# Shaping a nanobody against anaphase-promoting complex subunit 10

The target is subunit 10 of the anaphase-promoting complex, a cell-cycle ubiquitin ligase, from Macrostomum lignano. The sequence used may cover just one domain of the protein.

Target sequence: MKLKAQPDYDTQRDEKEGRLRDVSDQAIWWLSSCKPGYGVQNLMSDSLATYWQSDGPQPHLVNIQFRRKTAVCSLCVYVDFKQDESYTPSKLAVKAGNHFQDLEEVESVELLEPSGWVVIDLRSGGRPRRAFILQLVVLANHQNGRDTHLRRIKVLSLAAGGGSGVGDSQQGGGASSLAIFDKIR

Starting nanobody: EVQLVESGGGLVQAGGFLRLSCELRGSISSSDPVAWFRQAPGKEREFVAGMGVKSFYGEFVKGRFTISRDNAKSTVYLQMSSLKPEDTAIYFCARPGPEGGNLFTGDGAYWGRGTQVTVSS

Backbone model:
Amino acid sequence: MKLKAQPDYDTQRDEKEGRLRDVSDQAIWWLSSCKPGYGVQNLMSDSLATYWQSDGPQPHLVNIQFRRKTAVCSLCVYVDFKQDESYTPSKLAVKAGNHFQDLEEVESVELLEPSGWVVIDLRSGGRPRRAFILQLVVLANHQNGRDTHLRRIKVLSLAAGGGSGVGDSQQGGGASSLAIFDKIR
Amino acid sequence: EVQLVESGGGLVQAGGFLRLSCELRGSISSSDPVAWFRQAPGKEREFVAGMGVKSFYGEFVKGRFTISRDNAKSTVYLQMSSLKPEDTAIYFCARPGPEGGNLFTGDGAYWGRGTQVTVSS
């Protein structure tokens, strides 16, 4: 599908209002390649001035592996054609699954000179998608660029429903109350 | 060709300390994730610690172990403290295999040969 970047998208609004949370820190991340100093730390930094830069063969991959099966709503990716030109992705795919051997493409996205947040909906039938693994695939860059830049990625999940009620019982060490957060993490 | 070489195991008394090393030989990115697993006799391998950008620990660790990385030496460490007899196991480091691997379960991972840790009571 064709998506437009949203320069003014407030990725924090739904988090501040308690509807969504960024679960990026609940996963082990790795990249198909990166130049030294331009790796996964930059994808998780709040700075939009830094970026991941690939240095290996296409397609370029971002692997996101959760410890627990996680209900994800969207993948938000910051790109900036104005700065990155031929490093800017033009075609992305998102794969999801429980094992790397059973990953299935769940979205395919085309971008025309994007600058801002690209919000990729991962829901299935309006419901969050449950997966252990997300893989972002950079299939092509603008201007036939070989290497890619991504400046930030967020993985948005539902905030724990009634989070206060999850832990209101002190009985049993909160195992049942904490299970929702453990699953998301 | 990538090889993982564990070292630093040995015999230690309960309450003691050990630092395990996993040397990453061959072509590997400094941002590639690495995990530690352990296997006691007659048991399945279980996740101990994993490191990408953030560190993750098995529930039994309870703050006693710390995973760290020295990129200049291409080495990942597991600093173990307050060791208990039930920590006795072969400790392995792991990385994702060529088609990807689950570093929380070890499925599809590349493994080192392991280093024995024995904790006497």

The site centres on a strand carrying target Ile28 and Trp30 and on the stretch from Gln65 to Arg68, with a loop around Asp25 and a helix bearing Val40, Gln41 and Met44 nearby. The nanobody meets it mainly through its binding loops, CDR1, CDR2 and CDR3. Residues are numbered sequentially along each chain, with no antibody numbering scheme.

All structures and binding effects described here are computed predictions, not measurements. Each candidate is built on the best design so far, called the template, and compared with it.

## Contacts with target Gln65 and the helix

What does p.Asn102Asp do in the binder's CDR3? Predicted affinity is about the same. Asp102 rests against target Gln65 just as the asparagine does. The two side chains are nearly identical in shape, and the added negative charge appears to make little difference here. The starting design remains the template.

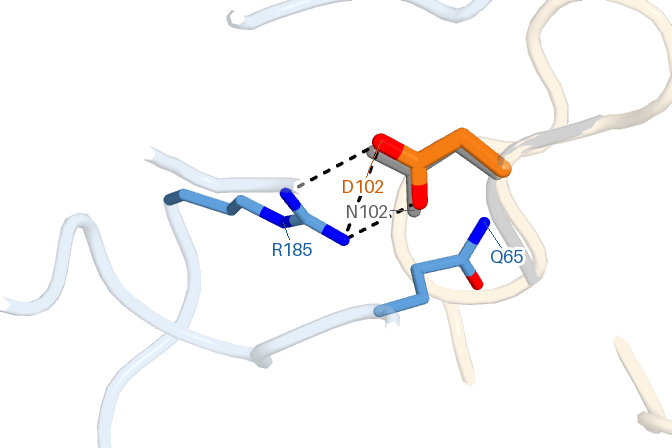
Binder p.Asn102Asp is shown with target Gln65 and Arg185, with the old side chain gray, the new one orange and target residues blue. Here and below, any dashes link polar atoms that lie close in one sampled model; a bond that most other predictions lack is treated as absent in the text.

How does p.Val53Leu fare in CDR2? By the model, the candidate is about as likely to bind as the template, which stays. Binder Val53 lies against target Val40, Gln41 and Met44, while the longer leucine keeps Gln41 and Met44 but loses Val40. This helical patch seems to accept either aliphatic side chain.

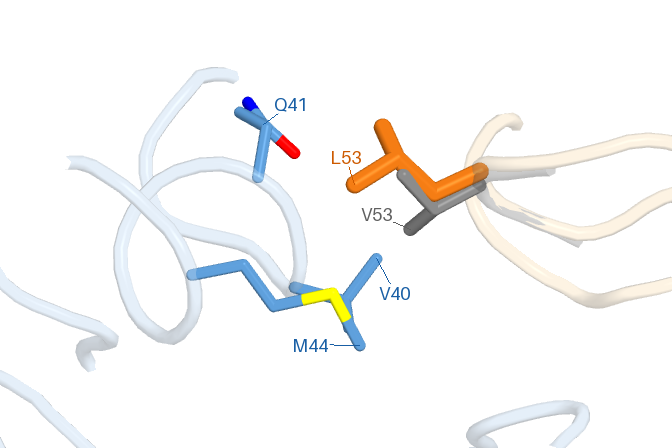
Binder p.Val53Leu is shown with target Val40, Gln41 and Met44.

## CDR3 and the surface around target Trp30

What happens with p.Gly97Trp in CDR3? The replacement is predicted to boost binding. Binder Gly97 has no lasting contact with the target, whereas Trp97 lays its ring against target Phe100 and forms a backbone hydrogen bond with target Trp30.

Its neighbours engage too. Binder Pro98 settles against target Ser32 and makes a backbone hydrogen bond with Asn63, and binder Glu99 makes one with target Gln135, although the salt bridge from binder Glu59 to target Arg68 is lost. Exchanging flexible glycine for a large aromatic residue may steady the loop in a shape that fits this surface. The candidate becomes the template.

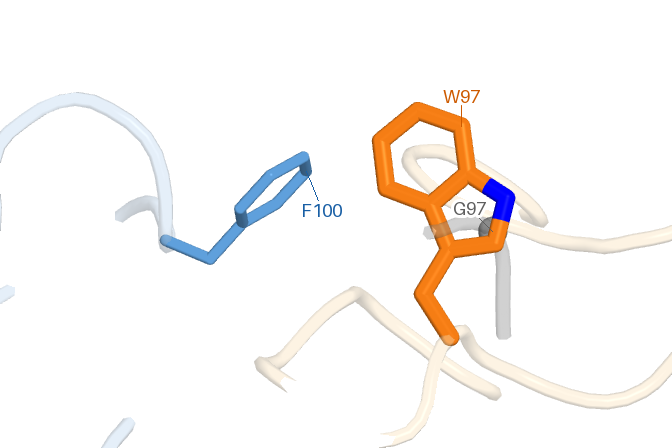
Binder p.Gly97Trp is shown with target Phe100.

What comes of pairing p.Gly101Glu with p.Asp107Glu, both in CDR3? Predicted affinity is much lower. Binder Gly101 only grazes target Trp30, Gln65, Phe100 and Ile133, and Glu101 forms a backbone hydrogen bond with Gln65. Binder Glu107 brushes target His99, where the aspartate has no regular partner.

Meanwhile, binder Trp97 loses its hydrogen bond to target Trp30, and binder Pro98 loses target Ser32 and Asn63. A charged side chain in place of glycine may distort the loop, but the two replacements cannot be separated, and neither is kept.

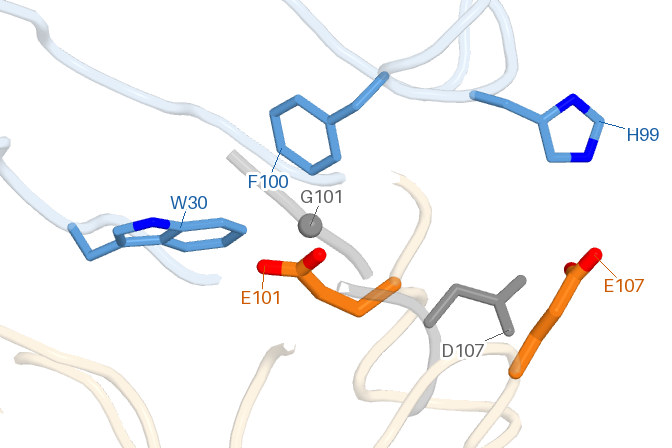
Binder p.Gly101Glu and p.Asp107Glu are shown with target Trp30, His99 and Phe100.

What is the effect of p.Ser31Met in CDR1 together with p.Pro98Phe in CDR3? The candidate is far less likely to bind, by the model, and is dropped. In the template, binder Ser31 touches target Val40, while binder Pro98 engages target Ser32 and Asn63. The candidate cannot be placed reliably on the target, so its contacts are unknown. Both new side chains are bulkier, and losing proline frees the backbone, so crowding or a change in loop shape could be responsible.

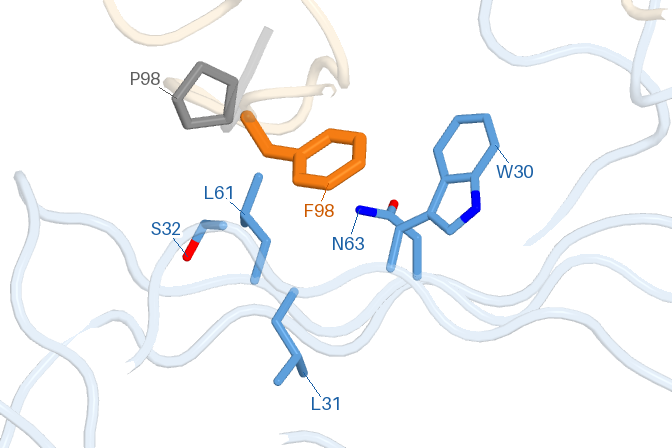
Binder p.Pro98Phe is shown with target Trp30, Leu31, Ser32, Leu61 and Asn63.

How does CDR3 respond to p.Asn102Thr? Predicted binding hardly changes. Binder Thr102 leaves target Gln65, lies against target His99 and hydrogen-bonds to the backbone of target Phe100. Binder Leu103 also reaches target Trp30, and binder Asp107 hydrogen-bonds to target His99. These extra contacts bring no clear gain, and position 102 appears to tolerate several small polar residues. The template keeps asparagine.

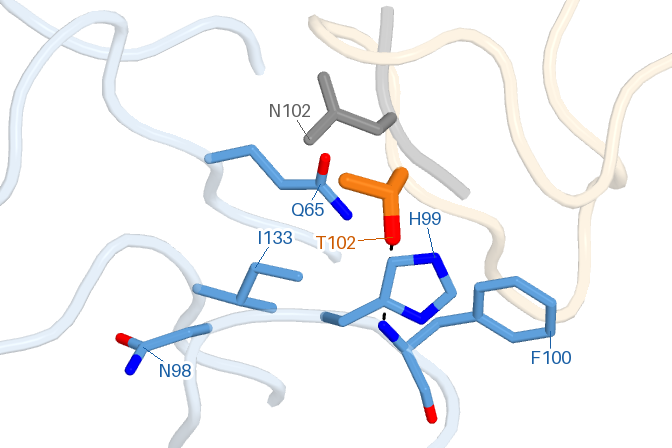
Binder p.Asn102Thr is shown with target Gln65, Asn98, His99, Phe100 and Ile133.

## The strands of the site

What does p.Gly52Asp bring to CDR2? Predicted affinity stays about level, so the template is unchanged. Binder Gly52 skims target Ile28, while Asp52 sits against it and hydrogen-bonds to the backbone of target Trp29. Binder Lys54 gains a hydrogen bond to the backbone of target Ala27, but binder Val53 loses target Val40. The new bonds may only repay the cost of stripping water from a charged group.

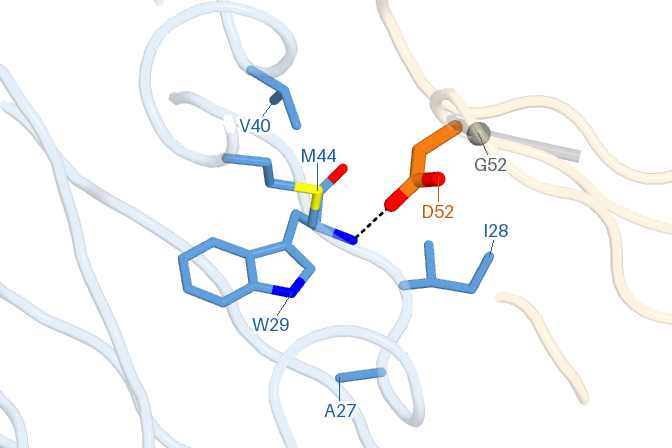
Binder p.Gly52Asp is shown with target Ala27, Ile28, Trp29, Val40 and Met44.

Does p.Glu99Gly in CDR3 alter binding? It is predicted to diminish binding sharply. Binder Glu99 has a backbone hydrogen bond with target Gln135, and Gly99 holds no persistent contact. The nanobody shifts on the target and binder Pro98 loses target Ser32, though binder Glu59 regains its salt bridge with target Arg68. Because the lost bond involves backbone, glycine's flexibility may matter more than the missing charge. The template retains Glu99.

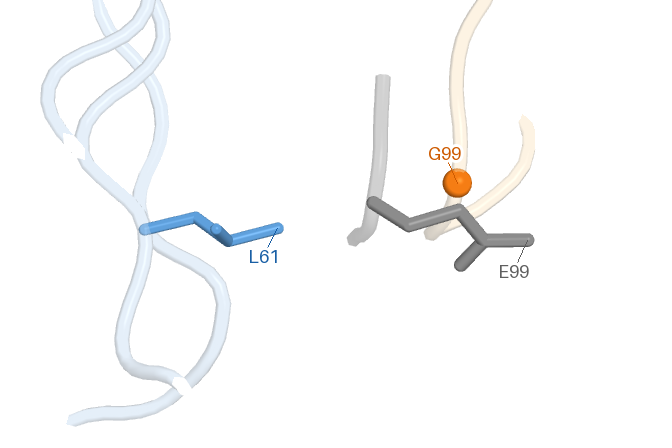
Binder p.Glu99Gly is shown with target Leu61.

## Side chains facing target Ile28 and Trp30

What follows from p.Pro33Leu in CDR1? Predicted affinity falls a long way, and the proline stays. Binder Leu33 touches target Ile28 and Trp30, just as Pro33 does, so the contacts do not explain the result. Proline's compact ring and restricted backbone may provide a fit that leucine cannot.

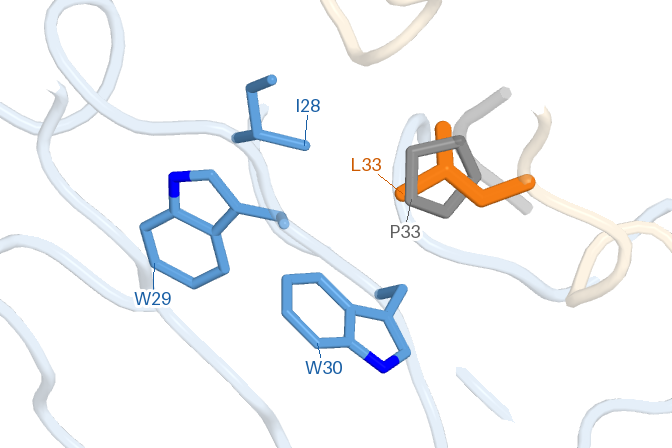
Binder p.Pro33Leu is shown with target Ile28, Trp29 and Trp30.

And what of p.Pro33Asn in CDR1 combined with p.Gly100Pro in CDR3? By the model, binding is much less likely, and the template stands. Binder Asn33 keeps target Ile28 and hydrogen-bonds to the backbone of Trp29, but gives up Trp30. Binder Pro100 presses against target Trp30 and Phe100, which the glycine, also near Asn63, touches only lightly.

The nanobody moves, binder Trp97 loses its bond to target Trp30, and binder Pro98 loses target Ser32 and Asn63. The result fits a need for proline at position 33, but stiffening position 100 could contribute as well.

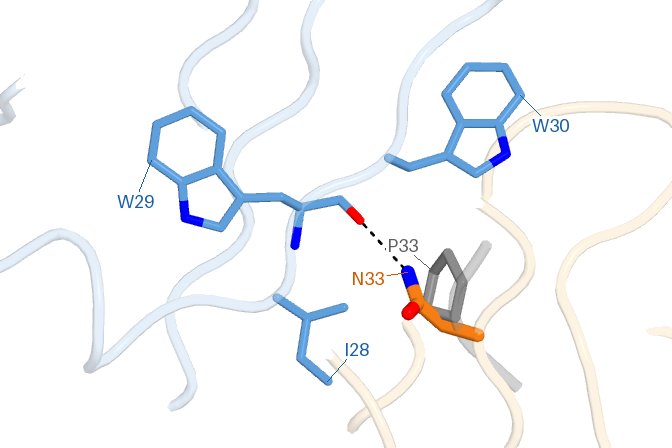
Binder p.Pro33Asn is shown with target Ile28, Trp29 and Trp30.

How do p.Gly100Ser and p.Leu103Ser work together in CDR3? The pair is predicted to diminish binding greatly and is not carried forward. In the template, binder Leu103 covers target Ile28 and makes a backbone hydrogen bond with Gln65, while binder Gly100 lies close to the target surface. No dependable arrangement emerges for the candidate. Serine at 103 would remove hydrophobic cover, and serine at 100 could restrict the turn, so either might account for the loss.

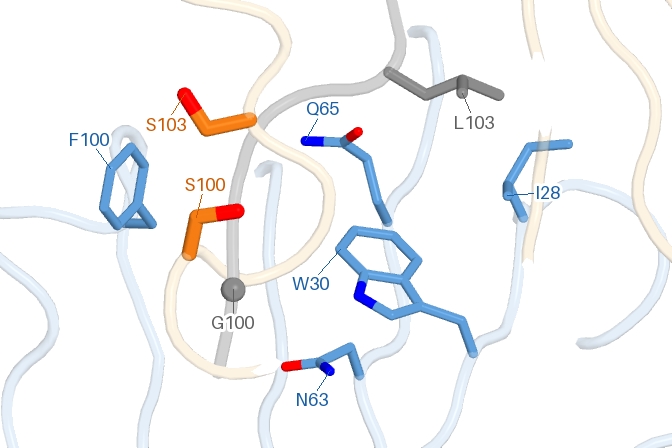
Binder p.Leu103Ser and p.Gly100Ser, laid onto the template's pose, are shown with target Ile28, Trp30, Asn63, Gln65 and Phe100.

## CDR2 and the edge of the site

What does p.Lys54Phe do in CDR2? Predicted affinity is higher. Binder Lys54 contacts only target Asp25, and the salt bridge they share in the starting design is already absent from the template. Phe54 keeps Asp25 and also reaches target Ser24, Trp29 and Met44. Despite the acidic neighbour, this patch seems better served by a broad ring that covers tryptophan and methionine than by a positive charge. This candidate, carrying Trp97 and Phe54, is the new template.

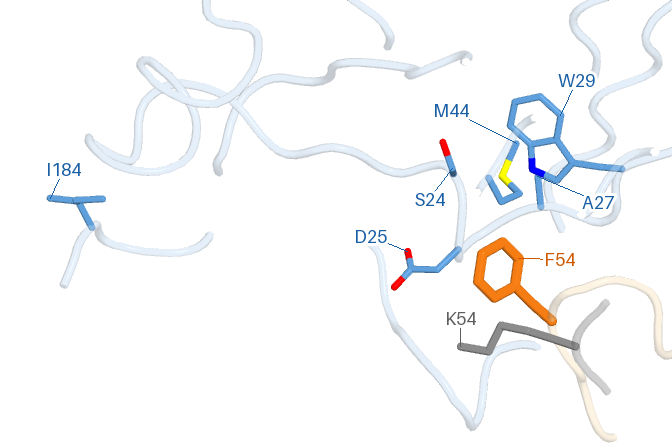
Binder p.Lys54Phe is shown with target Ser24, Asp25, Ala27, Trp29, Met44 and Ile184.

Where do p.Ser55Asn in CDR2 and p.Pro96Asp in CDR3 lead? The model makes this candidate far less likely to bind, so both are discarded. Binder Asn55 forms a backbone hydrogen bond with target Ser176, where Ser55 has no stable partner. Binder Asp96 loses the contact that Pro96 makes with target Trp30.

The nanobody sits differently: binder Gly101 and Leu103 gain backbone hydrogen bonds with target Gln65, but binder Trp97 and Pro98 lose their links to target Trp30, Ser32 and Asn63. Replacing a rigid, nonpolar ring with a charge beside Trp30 is a plausible cause, though it is not tested alone.

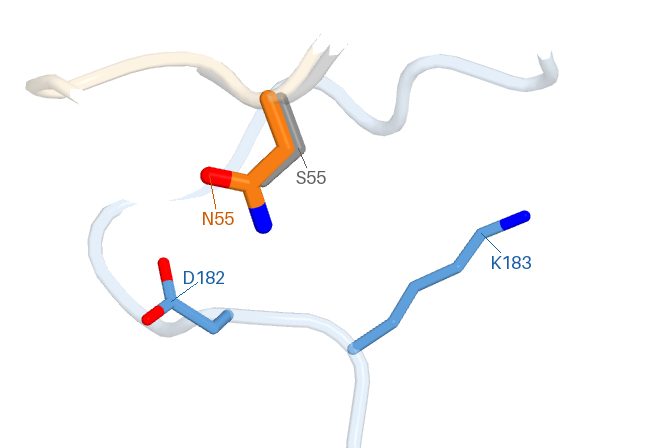
Binder p.Ser55Asn is shown with target Asp182 and Lys183.

## The surface between target Ile28 and Gln65

What results from p.Gly100Ala with p.Phe104Gly in CDR3? Predicted affinity is far lower, leaving the template in place. Binder Phe104 spans target Ile28, Gln65, Phe66 and Arg67, while binder Gly100 makes only glancing contacts. The candidate's position on the target is too uncertain to interpret. Removing the ring probably leaves a large gap, but every candidate that replaces Gly100 also does poorly, so alanine may share the responsibility.

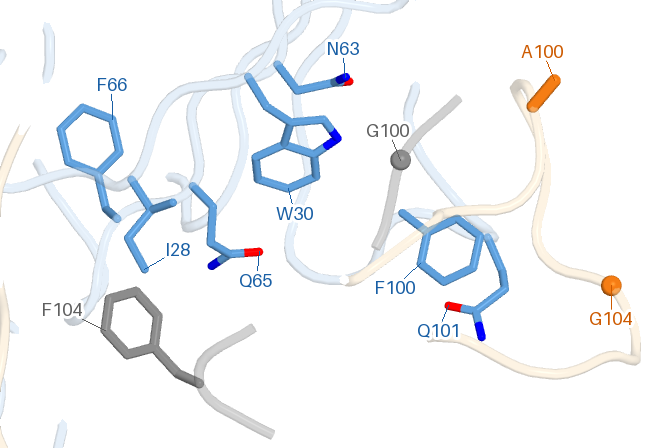
Binder p.Phe104Gly and p.Gly100Ala, laid onto the template's pose, are shown with target Ile28, Trp30, Asn63, Gln65, Phe66 and Phe100.

How does p.Asn102Asp fare alongside p.Leu103Phe in CDR3? Together they are predicted to boost binding. Binder Asp102 keeps the asparagine's hydrogen bond to target Gln65, with less packing. Binder Leu103 touches only target Ile28 in this template, whereas Phe103 covers Ile28 and Trp30 and forms a backbone hydrogen bond with Gln65. Binder Phe56 gains target Arg67, and binder Phe104 loses target Phe66.

Since p.Asn102Asp alone is neutral in the starting design, the larger ring at 103 is the likelier source of the gain, although it is not isolated on this template. Both replacements enter the template.

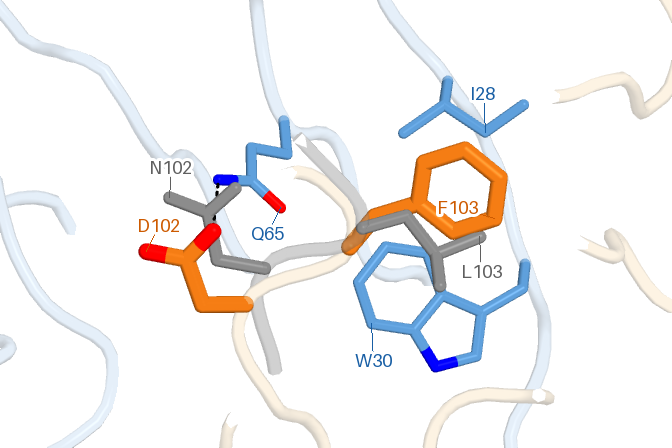
Binder p.Leu103Phe and p.Asn102Asp are shown with target Ile28, Trp30 and Gln65.

What happens when p.Gly52Asn in CDR2 accompanies p.Phe103Gly in CDR3? The candidate is less likely to bind, by the model, and is not adopted. Binder Asn52 hydrogen-bonds to the backbone of target Trp29, where glycine merely skirts Ile28, but binder Phe54 loses its contact with Trp29. Binder Gly103 keeps the backbone bond to target Gln65 while uncovering Ile28 and Trp30. The earlier tolerance of aspartate at 52 points toward the missing ring, without excluding an effect of asparagine.

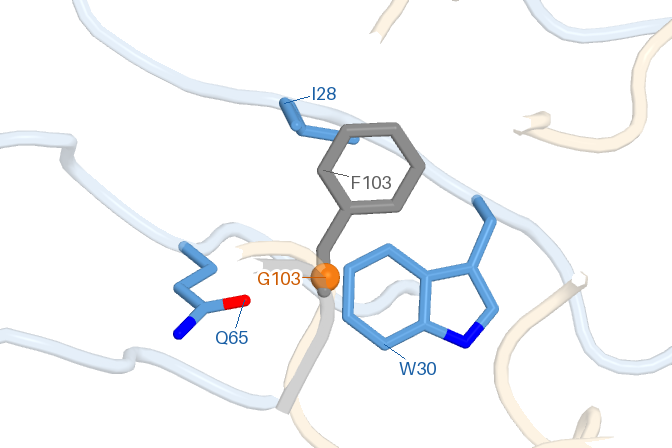
Binder p.Phe103Gly is shown with target Ile28, Trp30 and Gln65.

## What this target wants from a binder

The best design overall carries p.Lys54Phe, p.Gly97Trp, p.Asn102Asp and p.Leu103Phe. Its predicted affinity is far higher than that of the starting nanobody, and its interface is modelled with confidence.

Final nanobody: EVQLVESGGGLVQAGGFLRLSCELRGSISSSDPVAWFRQAPGKEREFVAGMGVFSFYGEFVKGRFTISRDNAKSTVYLQMSSLKPEDTAIYFCARPWPEGGDFFTGDGAYWGRGTQVTVSS

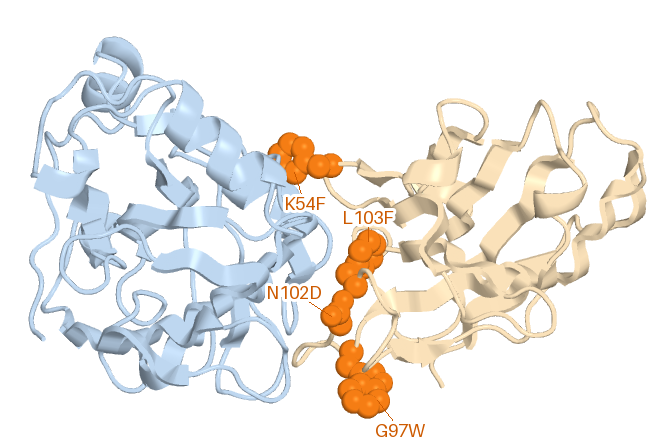
The whole final complex is shown with the target pale blue, the binder pale orange and the side chains that differ from the start as orange spheres.

The predictions favor nonpolar cover for target Ile28 and Trp30, supplied by binder Pro33, Phe56, Pro96, Phe103 and Phe104. They favor an aromatic ring at binder position 54, against target Trp29 and Met44, and tryptophan at 97. With Pro98 and Glu99, that tryptophan forms a run of backbone hydrogen bonds to target Trp30, Asn63 and Gln135.

At the rim, binder Phe47 and Tyr57 meet target Arg67, and binder Glu59 pairs with target Arg68, though none of these is varied. There is latitude for valine or leucine at binder position 53, glycine or aspartate at 52, and a small polar residue at 102.

The predictions argue against replacing binder Pro33 or putting glycine at 99. Less certainly, because the evidence comes from paired replacements, they discourage shrinking binder positions 103 and 104, removing Pro96 or Pro98, and adding side chains at Gly100 or Gly101. Extra hydrogen bonds alone bring little predicted benefit here; the favored designs add aromatic contact while preserving the fit of CDR3.